# Minibinder variants against a Streptomyces MORN repeat protein

The site on this target, a MORN repeat variant from Streptomyces, poses a mixed chemical problem. Its strands display carboxylates, which are costly to bury without a partner, beside aromatic rings that suit nonpolar cover. A glycine-rich turn offers little but backbone. A 68-residue minibinder has to accommodate these surfaces in a single pose.

Target sequence: MTSPKRIDIDDPEVDMDGGGNLSYKGEPFTGEVAEYAGDSLISLDEYADGVLHGKSQEWHLNGTLSSAGRAKHGHPVGTWKQWHPNGSIASERVFAAAGRTMLSDRAWDENGNLTREWQRNTD

Starting binder: MRRRRFLRVINEFEYDGKTVTVYEDGTVEVSDGSSITFDNMGDYYLDAKNDALSFMLERLVAKLLRRR

Backbone model:
């Protein structure tokens, strides 16, 4: 097992098309793609063959985690969480392992009050 | 006939074998007629049919608008 290569999305050798397919030096990229706002890391995503695949993380400018989850072939899978800038949970969404289907969704305001909740009826 | 061409297209791409078109007012069209169909395993979820696409689209569009 080798450590994944990490590139900066703003590297001039990086090209991202409208669908988010990413190439580096003309080749579909496999590895980690970082994005910065100034010196602050705001996004770190895993790619396979130019497509979002693996871990996906985002941060607020204050350095706290804003989003975390996983993707397979460009689709969200499993549990995705988002957080308010104050660090409290903002949302929790669960996607089917096969992707594309959201099974449940919960959201909270900055004070921790539940503001949205539903789940897919599987009867 | 009202076509989306009266609005400026700000992004167009392929997603899951479909062409997705994003217009300047945030309207999204999918080449299969109106909405993303989650057709693997026959799973349709009416309230969530657009939610997985919308979830990833917001993230992707933000990245594309920040890109140099």
């Amino acid at each position: 097992m080798t450590s994944p290569k990490r590139i900066d999305i703003d590297d001039p050798e990086v090209d991202m098309d409208g669908g988010g397919n990413l190439s580096y030096k003309g080749e579909p990229f496999t590895g980690e793609v970082a994005e910065y706002a100034g010196d602050s890391l705001i996004s770190l995503d895993e790619y396979a063959d130019g497509v979002l695949h693996g871990k996906s993380q985002e941060w607020h400018l204050n350095g706290t985690l804003s989003s975390a989850g996983r993707a397979k072939h460009g689709h969200p899978v499993g549990t995705w969480k988002q957080w308010h800038p104050n660090g409290s949970i903002a949302s929790e969404r669960v996607f089917a392992a096969a992707g594309r289907t959201m099974l449940s969704d919960r959201a909270w305001d900055e004070n921790g009050n539940l503001t949205r909740e539903w789940q897919r009826n599987t009867d | 006939m009202r076509r989306r061409r009266f609005l400026r297209v700000i992004n167009e791409f392929e997603y899951d074998g479909k062409t997705v078109t994003v217009y300047e007012d945030g309207t999204v069209e999918v080449s299969d007629g109106s909405s993303i169909t989650f057709d693997n395993m026959g799973d349709y979820y009416l309230d969530a049919k657009n939610d997985a696409l919308s979830f990833m689209l917001e993230r992707l569009v933000a990245k594309l608008l920040r890109r140099r």

All structures and outcomes here are computed predictions, and none is a laboratory measurement. Mutations always refer to the binder, and each variant is built on and compared with the incumbent, the best design so far. The starting binder has no reliable modelled placement on the target.

Variant 1. Y15L/L60I leaves the predicted hold on the target about as it was. The binder's first strand loses an aromatic ring, and a helix leucine becomes its β-branched isomer. Neither design settles into a dependable pose, so there are no contacts to compare. The start remains the incumbent.

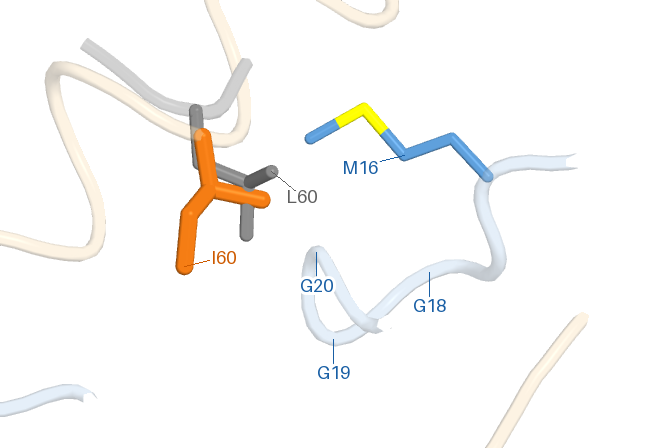
L60I near target M16 and G18 to G20, with the old side chain gray, the new one orange and target residues blue. These views use one predicted model apiece and draw its polar contacts as dashes; the text follows the consensus of the predictions, so the two can differ.

Variant 2. When D43E/R66L is introduced, predicted binding declines. A loop acid lengthens and the end of the helix loses a positive charge. That charge may matter against an acidic site, but the placement is too uncertain to show it. Both mutations are dropped.

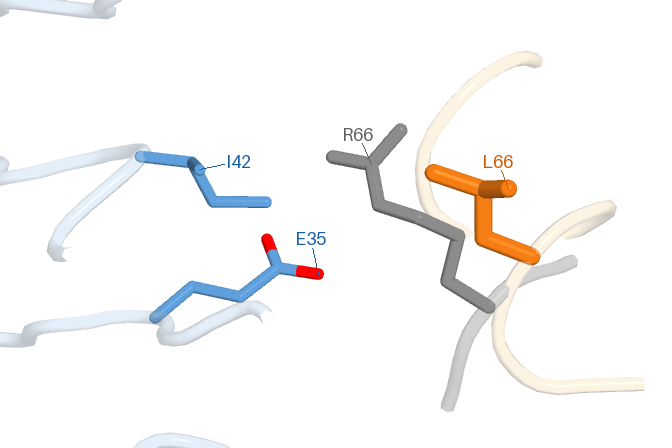
R66L beside target E35 and I42.

Variant 3. The F38L/N40D variant is predicted to bind about as well as the incumbent. One loop position trades a ring for a smaller aliphatic group, and another trades an amide for a carboxylate. The pose stays unresolved, and the pair is not kept.

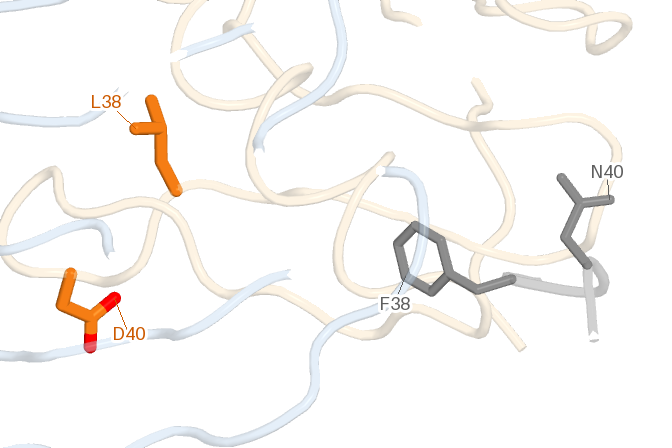
F38L/N40D, with the old binder overlaid on the new pose and no target residue near enough to draw.

Variant 4. Adding F13L/R66N should make binding weaker. The first strand loses a phenyl ring, and the helix arginine becomes a short, neutral amide. No trustworthy contacts explain the decline, though variant 2 also removes binder R66. The incumbent stands.

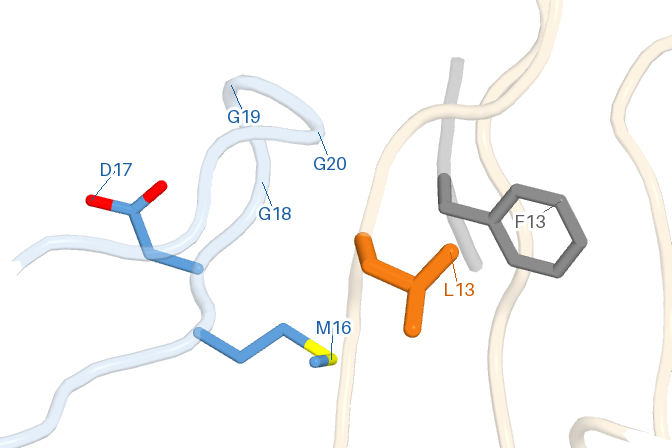
F13L with target residues M16 through G20.

Variant 5. N40E/Y45V leaves the modelled grip essentially unchanged. These loop mutations add an acid and replace a phenol with a small hydrophobe. The binder still finds no definite seat, and neither is carried forward.

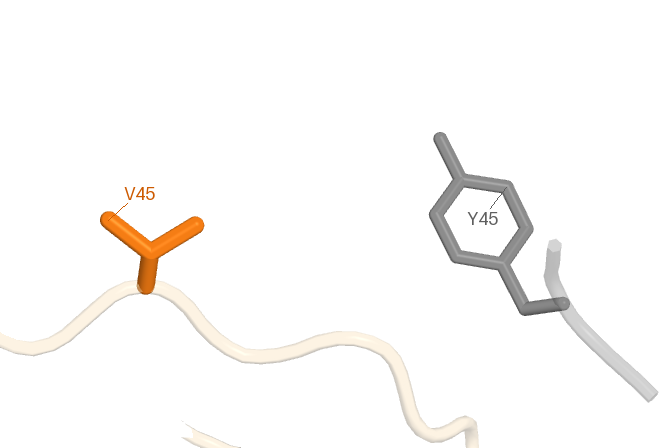
Y45V, with the old binder superposed on the new pose and no target residue within drawing range.

Variant 6. With A48E/A52E in the incumbent, computed binding holds steady. Two methyl groups give way to carboxylate-bearing chains, one in the loop and one early in the helix. With both designs unplaced, this says little about whether a formed interface would tolerate them. The alanines stay.

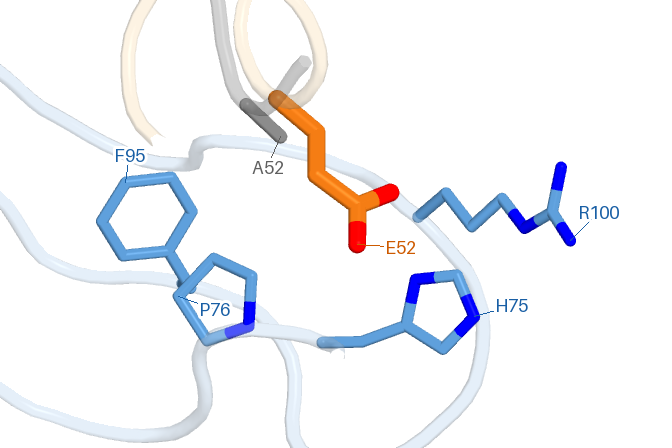
A52E near target H75, P76, F95 and R100.

Variant 7. For A48L/F55I, the prediction is much the same binding as before. The loop gains nonpolar bulk while the helix loses an aromatic face. No clear docking arrangement emerges, and the start is retained.

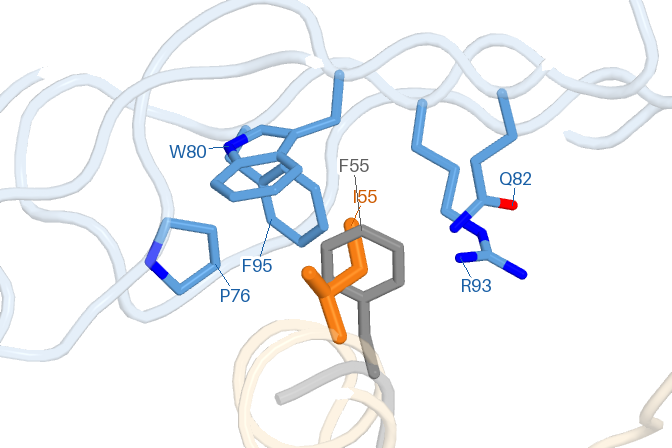
F55I among target P76, W80, Q82, R93 and F95.

Variant 8. Adding I10V/F38L should make binding no different. Both mutations trim hydrophobic side chains, in the first strand and the loop respectively. The placement remains uncertain, and the incumbent is unchanged.

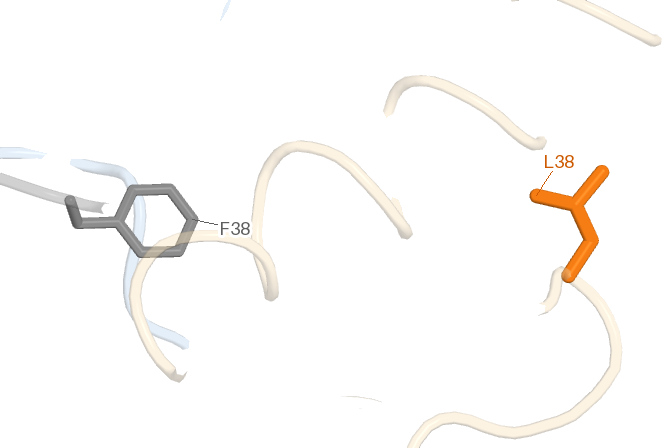
F38L, with the old binder laid over the new pose and no target residue close enough to show.

Variant 9. K63Y/R67M loosens the predicted hold. Two positive charges leave the helix, which plausibly makes it a poorer match for the target's carboxylates, although there is no settled pose to confirm this. The pair is discarded.

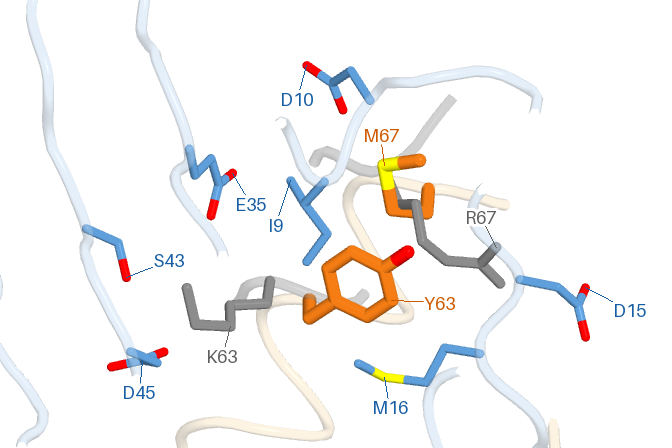
K63Y/R67M near target I9, D10, M16, E35 and D45.

Variant 10. When F38L/L53Y is introduced, predicted binding improves greatly, and a well-defined pose appears. On the binder helix, Y53 rests against target H75, while L38 in the loop only grazes target G18. A tyrosine offers the imidazole a flat face and a polar edge, which leucine lacks. Since F38L brings no gain in variants 3 and 8, Y53 is the likelier cause, but it is not tested alone. This variant becomes the incumbent.

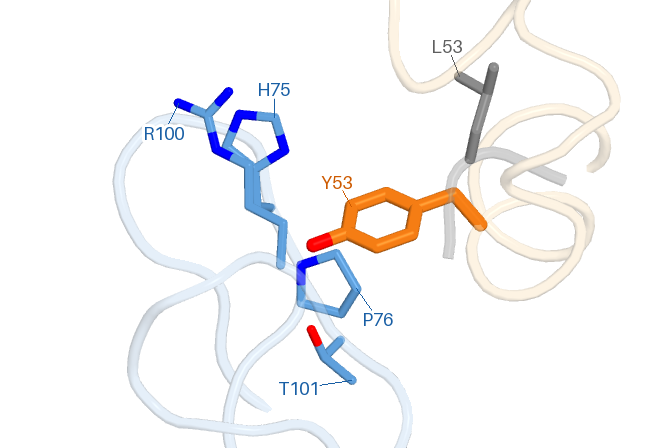
L53Y with target H75, P76, R100 and T101.

Variant 11. The R66L/R67I variant is predicted to bind far worse. In the incumbent, R66 forms a salt bridge with target E35 and lies against target I42. Binder R67 hydrogen-bonds to the backbone of target I9 and V14 and touches I9 and M16. Aliphatic replacements cannot supply the polar bonds, and the defined pose is lost, suggesting that this end of the helix is an anchor. The incumbent keeps both arginines.

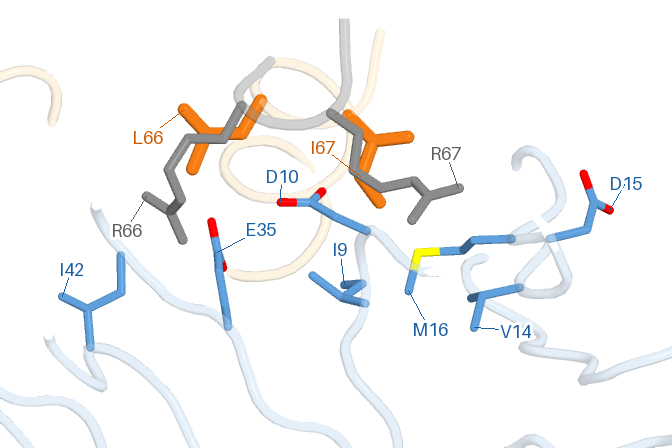
R66L/R67I near target I9, V14, M16, E35 and I42.

Variant 12. Adding R66I/R67K should weaken binding. Binder I66 contacts target I9 and E35, but the salt bridge is gone. Binder K67 preserves the backbone hydrogen bonds to target I9 and V14 and adds one to D11. Nearby, binder K63 gains contact with target I9 but loses its salt bridge to D45. Keeping a donor at position 67 may explain why the setback is smaller than in variant 11, while the lost ion pairs may explain why it is still a setback. Neither mutation is kept.

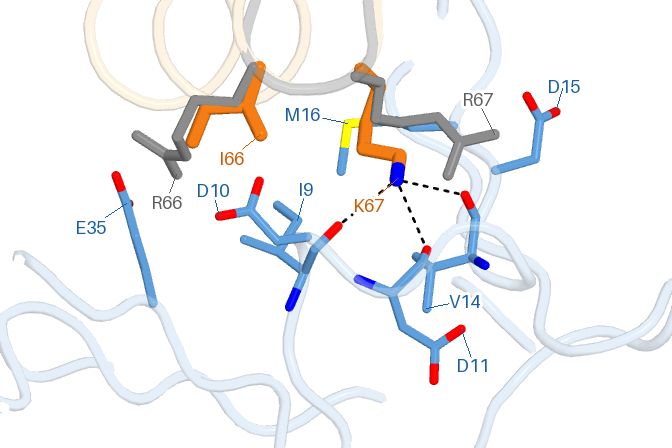
R66I/R67K near target I9, D11, V14 and E35, with the old binder overlaid on the new pose.

Variant 13. G42P/R67H tightens the predicted hold. Binder G42 has no steady partner, whereas P42 sits against target G19 and may also stiffen its own loop. Binder H67 gives up the arginine's backbone bonds, instead hydrogen-bonding to target D10 and E35 and leaning on I9 and E35. Binder D39 and K63 gain contact with target D17 and I9 respectively, while binder L64 leaves target G18. Either mutation could be responsible, and both pass into the new incumbent.

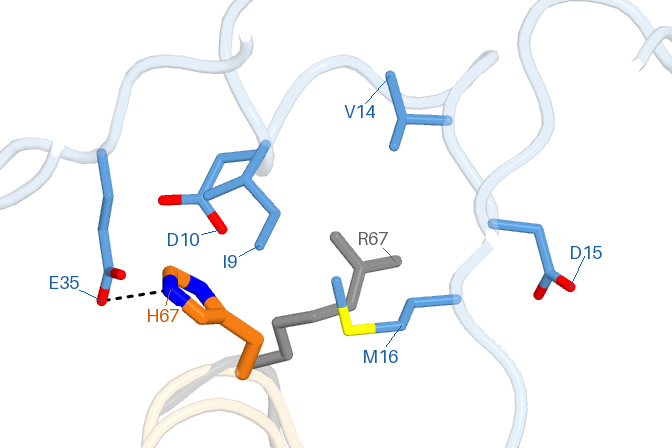
R67H with target I9, D10, V14, M16 and E35.

Variant 14. When L38T/Y44Q enters the incumbent, computed binding declines. Binder L38 by now nestles against target G18, which T38 only skims. Binder Y44 lies against target H75, whereas Q44 merely brushes target R100. New hydrogen bonds join binder Y45 and Y53 to target G74 and H75, but binder N50 loses its bond to the target R100 backbone, and binder D39 and P42 lose their packing against target D17 and G19. The lost packing probably outweighs the gains, and the pair is rejected.

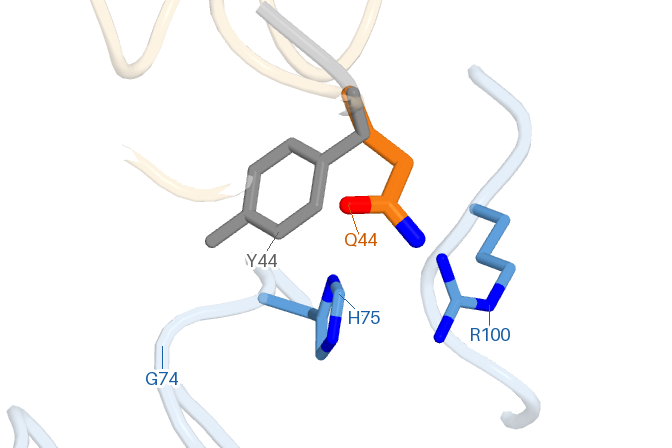
Y44Q beside target G74, H75 and R100.

Variant 15. For R3L/L60N, the prediction is better binding. Position 3 has no lasting target contact with either side chain. Binder N60 keeps the leucine's contact with target G19 and G20 and adds a hydrogen bond to the G19 backbone, a sensible match for a turn with exposed peptide groups. Binder Y45 gains a bond to the target G18 backbone, and binder N40 meets target D17. In exchange, binder D39 loses a backbone bond to target G19 and approaches the like-charged D15, and binder R59 parts from target S56 and W80. The contacts point to N60, though an indirect effect of R3L is not excluded. Both are carried forward.

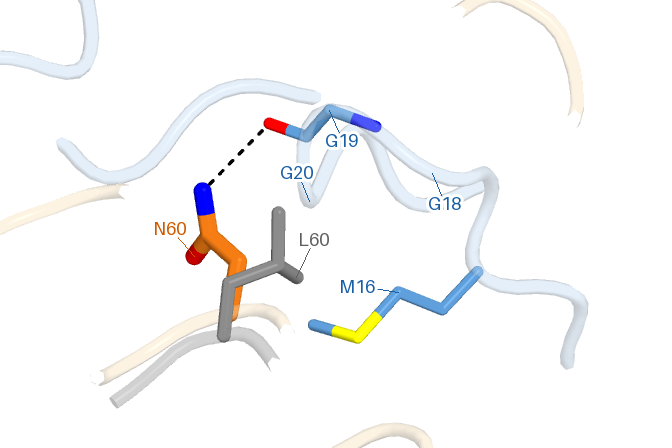
L60N with target M16, G18, G19 and G20.

Variant 16. Adding D51V/N60Q should make binding weaker. Binder position 51 touches target M102 either way. Binder Q60 still meets target G20 but loses both packing and hydrogen bonding at G19, and binder Y45 loses its bond to target G18. Binder R59 gains polar links to target S56 and E58, evidently without making up the difference. The extra methylene may put the amide out of register with the turn, although D51V could share the blame. The incumbent stands.

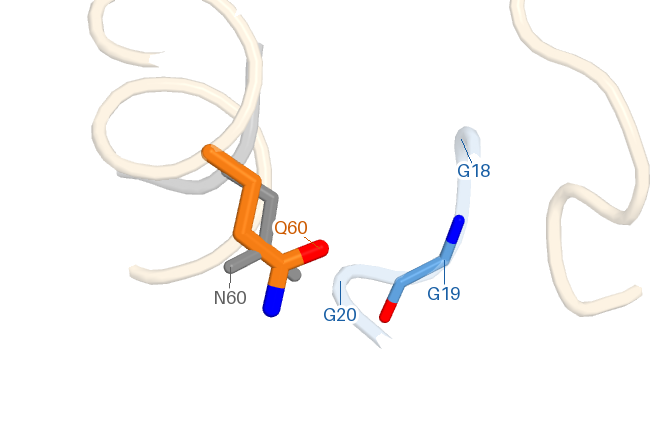
N60Q beside target G18, G19 and G20.

The best design overall is variant 15, which carries R3L/F38L/G42P/L53Y/L60N/R67H. It has a well-defined modelled interface and is predicted to bind far better than the start.

Final binder: MRLRRFLRVINEFEYDGKTVTVYEDGTVEVSDGSSITLDNMPDYYLDAKNDAYSFMLERNVAKLLRHR

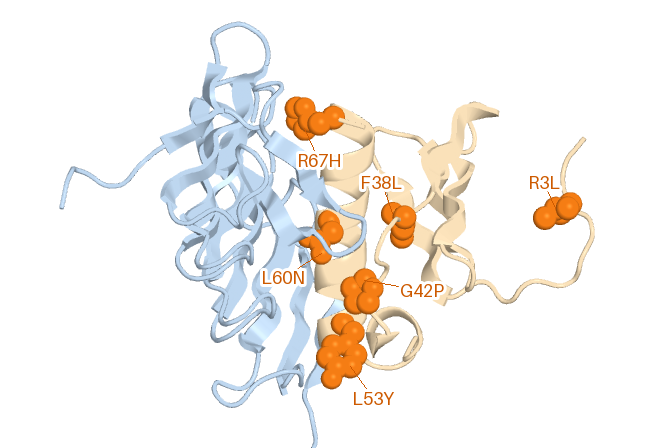
The whole final complex, with the target pale blue, the binder pale orange and side chains that differ from the start as orange spheres.

The predictions favor a helix whose chemistry changes along its length. Near its beginning, they favor an aromatic residue at position 53 against target H75 and R100. Nonpolar binder A52, F55 and M56 cover the patch around target P76, W80 and F95, although no variant tests them in a defined pose. Farther along, basic side chains meet the acids: binder R59 pairs with target D45, K63 with target E35, D45 and E58, and R66 with target E35. Position 67 appears to suit a hydrogen-bonding side chain, with histidine reaching target D10 and E35.

At the target's glycine-rich turn, the models favor a short amide at binder position 60 and close packing from binder L38 and P42, while Y44 in the same loop adds a second ring against target H75. They disfavor making the basic end of the helix hydrophobic, replacing L38 and Y44 with smaller polar groups, and lengthening the amide at position 60. Because every mutation is tested alongside another, each of these single-position preferences remains an inference.